# Side-chain replacements in a nanobody against a Bacillaceae transglycosylase

Target, a transglycosylase from Bacillaceae (possibly a single domain): MKVICDECKKEFEIDLQTEIAKDNIEKNFFVCPNCDKEYIAFCTNQSVRKNQASIRMLYRDLRVAKTKKQNDKIKSKIKELEIVIKNEMDNLKGLIITSTD

Starting nanobody, numbered sequentially along the chain: DVQLVESGGGLVQPGGSLRLSCAASGFTSSKYSAGWFRQAPGKEREFIGAISGFTGLIYYAVSEKGRFTISRDNSKNTLYLQMNSLRPEDTAVYYCAAVPWFFPFGLGEDWIYWGQGTLVTVSS

The predicted pose of the binder on its target:
């Protein structure tokens, strides 16, 4: 997989790297080899990974739901869990960016 | 219900350009990862590129040679694929796909929602 660097506009192949950052956050990132700009691909912790697994199961349940009542219940659970995950991931991204390199 | 609808396919001459659109609806959040795939007759589905809903970064397949540009208009909830310098080997059904932003996008199994596709034919 490759990207076009938005700083230097040069194309490069991604060399994905992982480090354990502050608060046991798994930071997955890559660096432009031309201008050294760092790109955070994604960040997770144990709570995010657990919640990602839970919401995947909810999406599977939604596909096989047999009644409107079941469907609406699953959609409501998905909506609640999406808010939790969004807030958690926005916080992780903020922590990584503000703690700098 | 989440729906993805591709449009903009058609017949185009070699060397021509075409802009594909993917209109998205039914997401519970405005954030999602979205990408483009294509499948030529008798071939496996091929990743073209995607925008990450988590980072906003645009990724392209290694085989992509800079002729294609992905963009998104969040106000219209629409993903675009600009294709330039088209060749007969670009003939395929083009699909958009999406996944909520809180999933790391990847190949195949991580993509939850798919459009029905739009046919692009590059021929004289």
């Amino acid at each position: 997989m490759k990207v076009i660097c938005d700083e230097c506009k040069k194309e490069f192949e991604i060399d994905l790297q992982t480090e354990i950052a502050k608060d046991n956050i798994e930071k997955n990132f890559f660096v432009c080899p031309n201008c050294d700009k760092e790109y955070i691909a994604f960040c997770t912790n144990q709570s995010v990974r657990k919640n990602q697994a839970s919401i995947r199961m909810l999406y599977r349940d939604l596909r096989v739901a047999k009644t409107k009542k079941q469907n609406d219940k699953i959609k409501s659970k998905i909506k609640e869990l999406e808010i939790v995950i969004k807030n958690e991931m926005d916080n992780l991204k903020g922590l990584i960016i503000t703690s700098t390199d | 219900d989440v729906q993805l609808v591709e449009s903009g396919g058609g017949l185009v001459q070699p060397g021509g350009s075409l802009r594909l659109s993917c209109a998205a609806s039914g997401f519970t959040s405005s954030k999602y990862s979205a990408g483009w795939f294509r499948q030529a007759p008798g071939k496996e589905r091929e990743f073209i590129g995607a925008i990450s809903g988590f980072t906003g970064l645009i990724y392209y397949a290694v085989s992509e040679k800079g002729r294609f540009t992905i963009s998104r208009d969040n106000s219209k909830n629409t993903l675009y694929l600009q294709m330039n310098s088209l060749r007969p080997e670009d003939t395929a059904v083009y699909y958009c796909a999406a996944v909520p932003w809180f999933f790391p996008f990847g190949l195949g199994e991580d993509w939850i929602y798919w459009g029905q596709g739009t046919l692009v034919t590059v021929s004289s």

All structures and binding outcomes here are computed predictions, unsupported by any affinity measurement.

## Candidate 1: L57N

Following L57N, the nanobody is predicted to bind more weakly, so the starting sequence remains the working design. In CDR2, L57 rests against target Y39, whereas the asparagine variant cannot be placed reliably. A polar amide probably makes a poor partner for this aromatic surface.

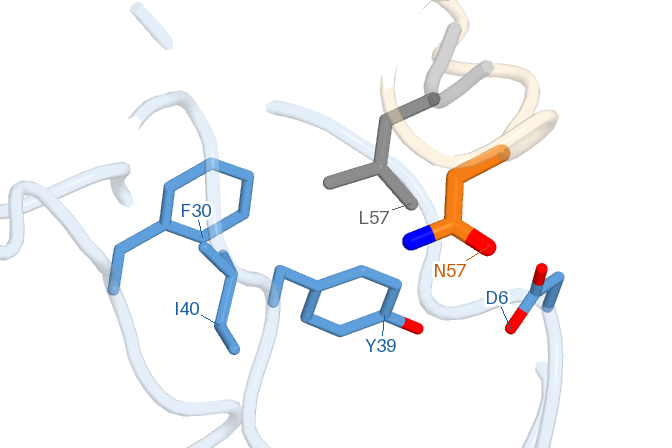
L57N near target F30 and Y39, with the old side chain gray, the new one orange and target residues blue. Each close-up shows one of several predicted models, with close polar atoms joined by dashes; the text follows the consensus of the predictions, so the two can differ.

## Candidate 2: L57Y

Carrying L57Y, the modelled complex appears less stable than that of the working design. No dependable binding geometry emerges to replace leucine's contact with target Y39. Together with L57N, this suggests a preference for a nonpolar side chain of moderate size, and leucine stays.

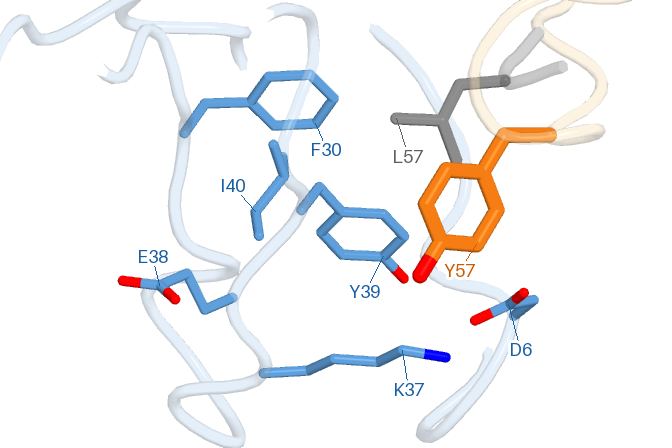
L57Y beside target F30, Y39 and I40.

## Candidate 3: F103Y

F103Y makes predicted binding weaker and is dropped. In CDR3, F103 lies against the helical target residues I55, R56 and Y59. The variant's placement is uncertain, but its added hydroxyl may be costly to bury without a hydrogen-bond partner.

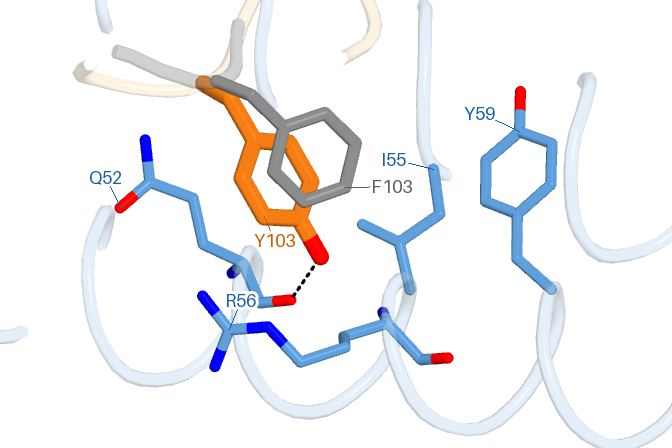
F103Y with target I55, R56 and Y59.

## Candidate 4: Y59M

Consider Y59M in the binder: it is expected to hurt binding and is not kept. This CDR2 tyrosine sits among target M1, V3, I14 and F30, while the methionine variant has no well-defined pose. A narrow, flexible chain may cover that hydrophobic patch less well than a ring.

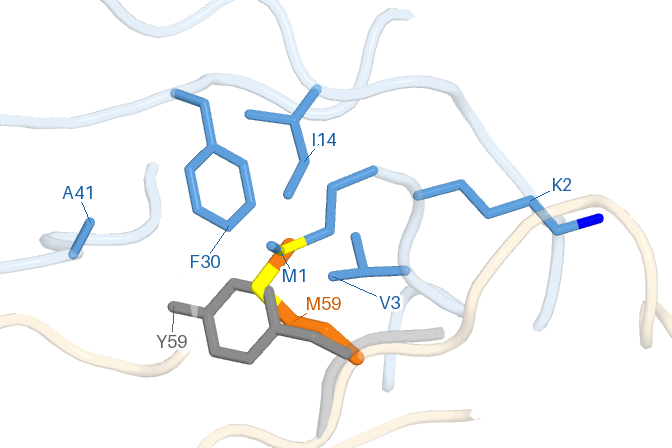
Binder Y59M, superimposed on the earlier pose, among target M1, V3, I14 and F30.

## Candidate 5: F102H

Following F102H, the nanobody is computed to bind more weakly, and phenylalanine stays. In CDR3, F102 contacts target I55, E82, I85 and M89, and its backbone hydrogen-bonds to target Q52. The variant does not dock convincingly, perhaps because imidazole is too polar for this largely hydrophobic site.

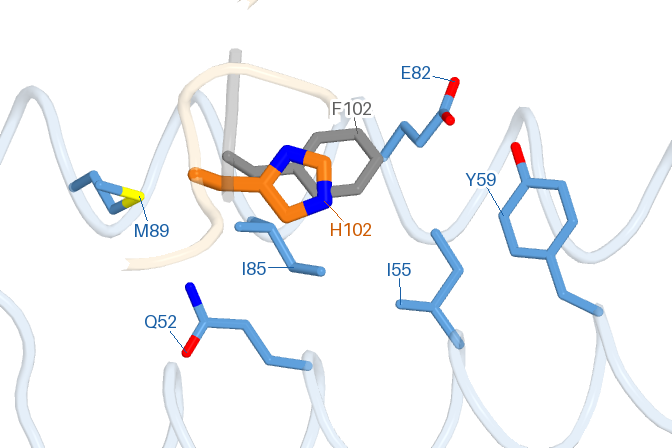
F102H facing target I55, E82, I85 and M89.

## Candidate 6: T55G

With T55G, the predicted complex appears less stable than the working design's, so threonine is retained. In CDR2, T55 touches target A41; the variant yields no trustworthy contacts. Removing the side chain presumably sacrifices that packing and may loosen the loop.

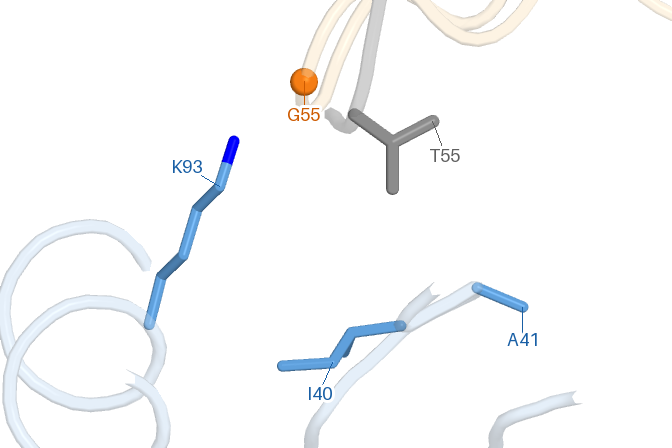
T55G, overlaid on the earlier pose, near target I40, A41 and K93.

## Candidate 7: I112Q

I112Q weakens computed binding and is set aside. In CDR3, I112 leans on the ring of target Y59. The glutamine variant's orientation is unresolved, so a loss of hydrophobic contact is only a plausible explanation.

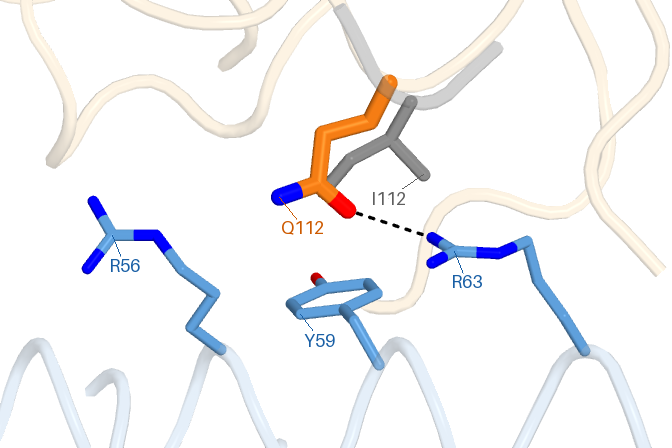
I112Q near target R56, Y59 and R63.

## Candidate 8: F102K and I112L

Taken together, F102K and I112L are predicted to hurt binding, and neither is kept. The original residues contact the site around target I55 and I85 and the ring of target Y59, respectively; the variant has no reliable pose. Burying a lysine charge is a likely penalty, but its effect cannot be separated from that of I112L.

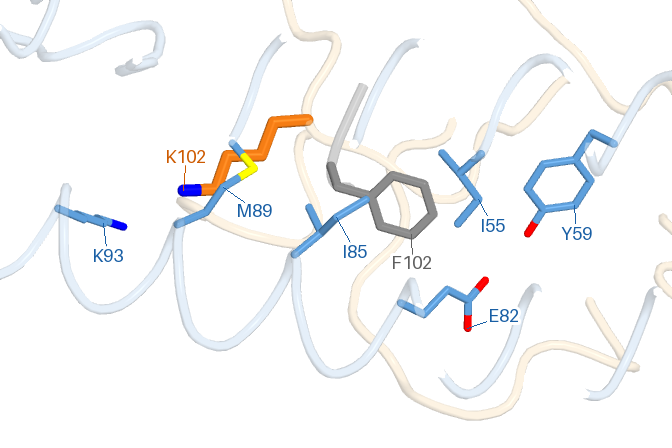
F102K, superimposed on the earlier pose, with target I55, E82, I85 and M89.

## Candidate 9: D110E

Following D110E, the nanobody is expected to bind about as strongly as before, and the working design is unchanged. In CDR3, D110 only grazes target R56, and glutamate forms no lasting target contact. Binder T28 loses its hydrogen bond to target E82 with little apparent cost. Conserving the charge at a marginal contact probably disturbs little.

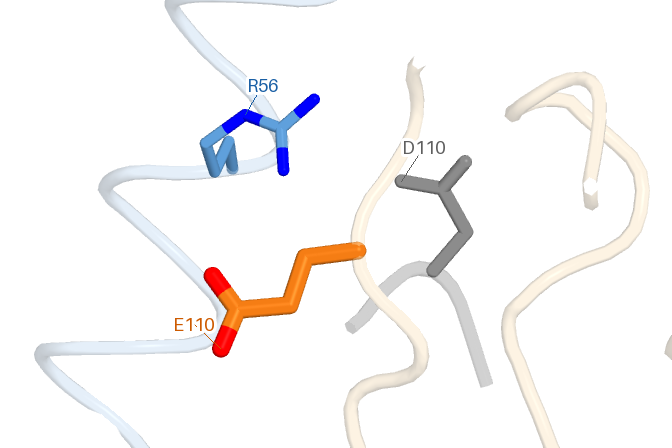
D110E beside target R56.

## Candidate 10: T55I

Carrying T55I, the computed complex appears less stable, and threonine again stays. No credible arrangement shows whether isoleucine preserves the contact with target A41. Since glycine also fares worse, threonine's modest size or its hydroxyl may suit this loop.

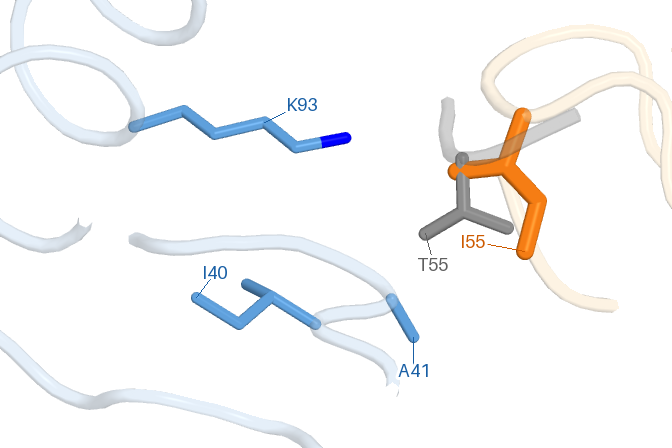
T55I near target I40, A41 and K93.

## Candidate 11: F54L and Y113L

F54L and Y113L together make predicted binding weaker and are discarded. In CDR2, F54 contacts target F42, M89 and K93, with a backbone hydrogen bond to K93, while Y113 in CDR3 meets target Y59. The variant cannot be positioned with confidence. Losing either aromatic ring, or both, could be responsible.

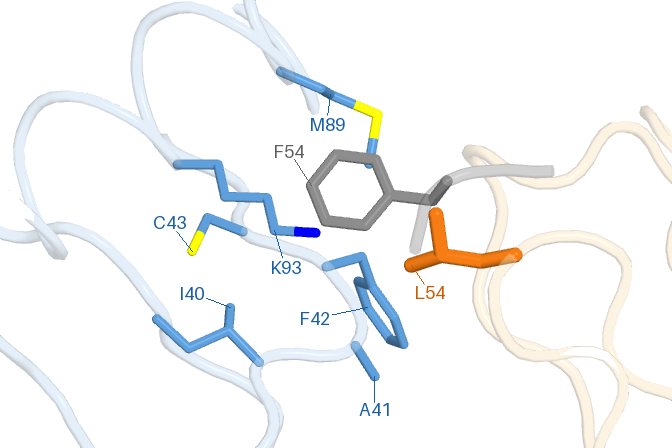
F54L with target F42, M89 and K93.

## Candidate 12: F54R and F102V

Taken together, F54R and F102V are predicted to help binding, and both enter the working design. R54 gives up phenylalanine's contacts with target F42 and K93, still touches M89, and forms a salt bridge with D90. V102 keeps the backbone hydrogen bond to target Q52 and the packing against I55, E82 and I85, but no longer reaches M89.

The nanobody also shifts on the target. Binder L57 gains contact with target V3, and binder F105 with target L16 and A41. The binder loses its T28 hydrogen bond to target E82, its K31 salt bridge to target D90 and its Y59 contact with target F30. Arginine may suit a site where hydrophobic surface adjoins an acid, but neither replacement can be credited alone.

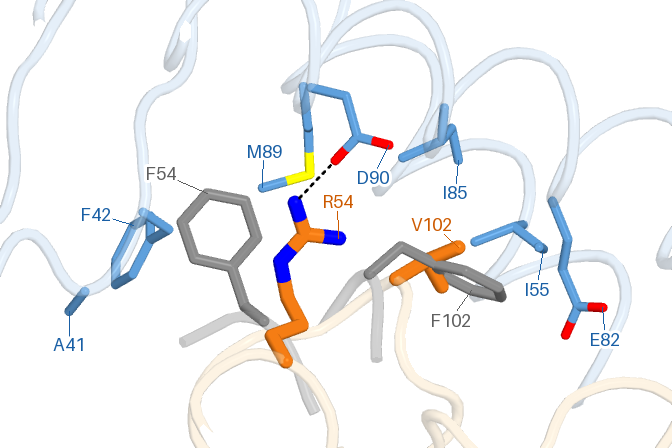
F54R and F102V with target F42, I55, E82, I85, M89 and D90.

## Candidate 13: V102Y

Following V102Y, the nanobody is predicted to bind far more strongly, and tyrosine is carried forward. Y102 preserves valine's contacts and adds a hydrogen bond to target E82. Its ring probably fills the hydrophobic site while presenting a polar tip to the acid, a combination that histidine's shorter, more polar ring may not achieve.

Elsewhere, binder Y59, W101 and L107 gain contacts with target F30, M89 and M1, respectively. Binder F105 leaves target L16 and A41, and binder D110 loses a salt bridge that it makes with target R56 in the preceding design.

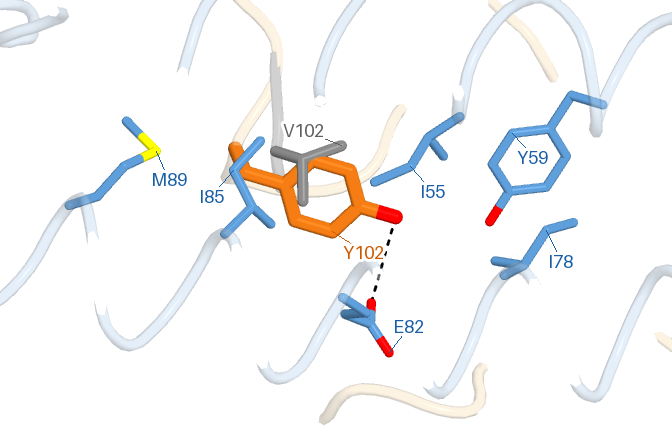
V102Y facing target I55, E82, I85 and M89.

## Candidate 14: F103L

Carrying F103L, the modelled complex appears more stable, and leucine joins the working design. Like phenylalanine in the current pose, it contacts target Q52, I55 and R56, although it does not reach target Y59. Neighbouring binder P104 gains a backbone hydrogen bond to target R56. Given the earlier F103Y result, a smaller nonpolar side chain may let the loop settle better against the helix.

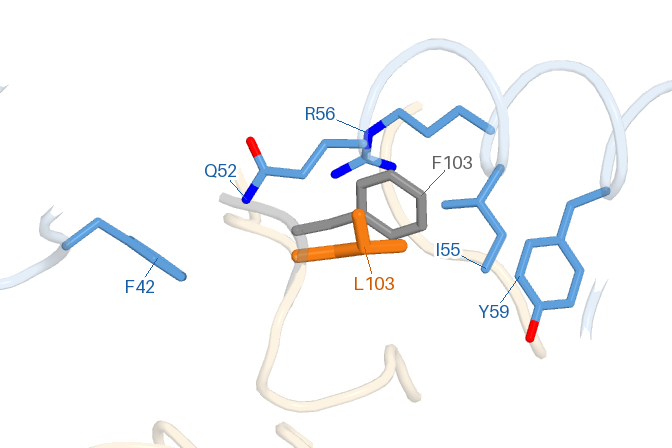
F103L with target Q52, I55, R56 and Y59.

## Candidate 15: W111F

W111F makes computed binding much weaker, so tryptophan stays. Neither side chain maintains contact with the target at this CDR3 position, so direct contacts do not explain the result. However, binder L57 and F105 lose their packing against target V3 and M1, respectively, and binder V62 loses a backbone hydrogen bond to target K2. Tryptophan may support the shape of CDR3 from within.

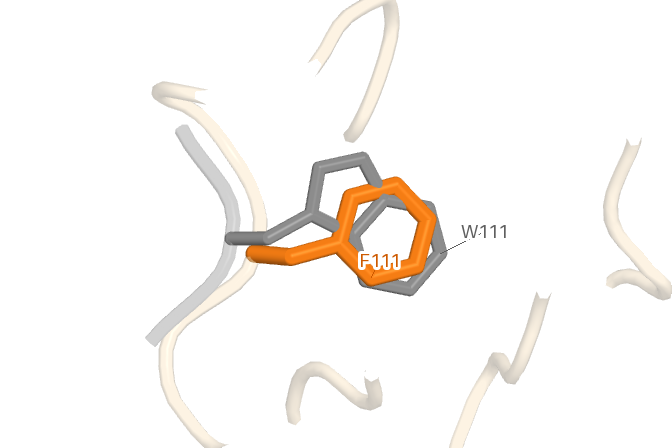
W111F, with no target residue close enough to be drawn.

## Candidate 16: P104A and I112N

In combination, P104A and I112N are expected to hurt binding severely, and neither is adopted. In CDR3, P104 touches target F42 and makes the backbone hydrogen bond to R56; alanine sustains neither. N112 still contacts target Y59, as isoleucine does.

Binder Y102, F105 and D110 also lose contacts with target K86, M1 and R56, respectively, while binder E64 gains packing against target K2. Removing proline may relax the loop, but asparagine could contribute too, since the polar I112Q is unfavorable alone.

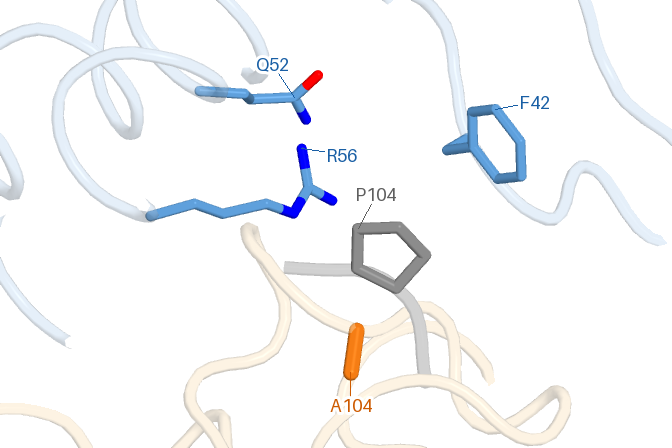
P104A near target F42, Q52 and R56.

## The design carrying F54R, F102Y and F103L

Candidate 14 is the best overall, with predicted binding far stronger than that of the start and a confidently modelled interface.

Its sequence is: DVQLVESGGGLVQPGGSLRLSCAASGFTSSKYSAGWFRQAPGKEREFIGAISGRTGLIYYAVSEKGRFTISRDNSKNTLYLQMNSLRPEDTAVYYCAAVPWYLPFGLGEDWIYWGQGTLVTVSS

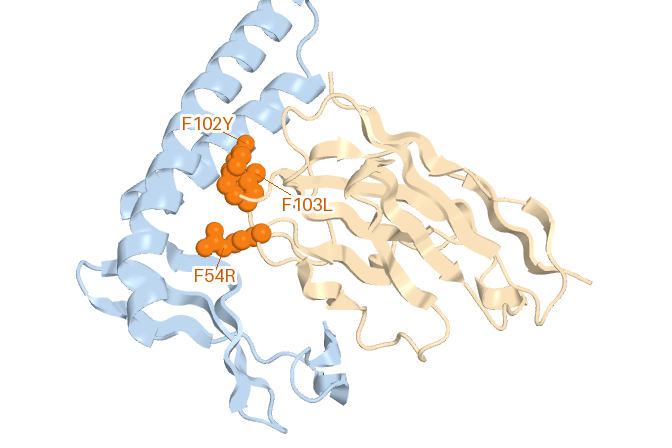
The whole final complex, with the target pale blue, the binder pale orange and the side chains changed by F54R, F102Y and F103L as orange spheres.

## What the predictions favor

Against the target's helices, the predictions favor a largely hydrophobic CDR3 with well-placed hydrogen bonds. Tyrosine at binder position 102 covers target I55 and I85 while bonding to E82, and leucine at 103 fits against target Q52, I55 and R56. Binder W101 and P104 flank them, and binder I112 and Y113 meet target Y59.

Against the target's strands, the preferred CDR2 has leucine at 57 and an aromatic ring at 59, backed by framework hydrogen bonds to target K2. Binder R54 is supported only as part of a paired replacement. In the final model it touches target F42 and bonds to the backbone of A41, so its earlier salt bridge seems dispensable.

The predictions argue against histidine at binder position 102, tyrosine at 103 or 57, amides at 57 or 112, methionine at 59, and glycine or isoleucine at 55. Lysine at 102 and alanine at 104 are suspect, though neither is tested alone. They also strongly favor keeping binder W111 over phenylalanine, even though it has no steady contact with the target.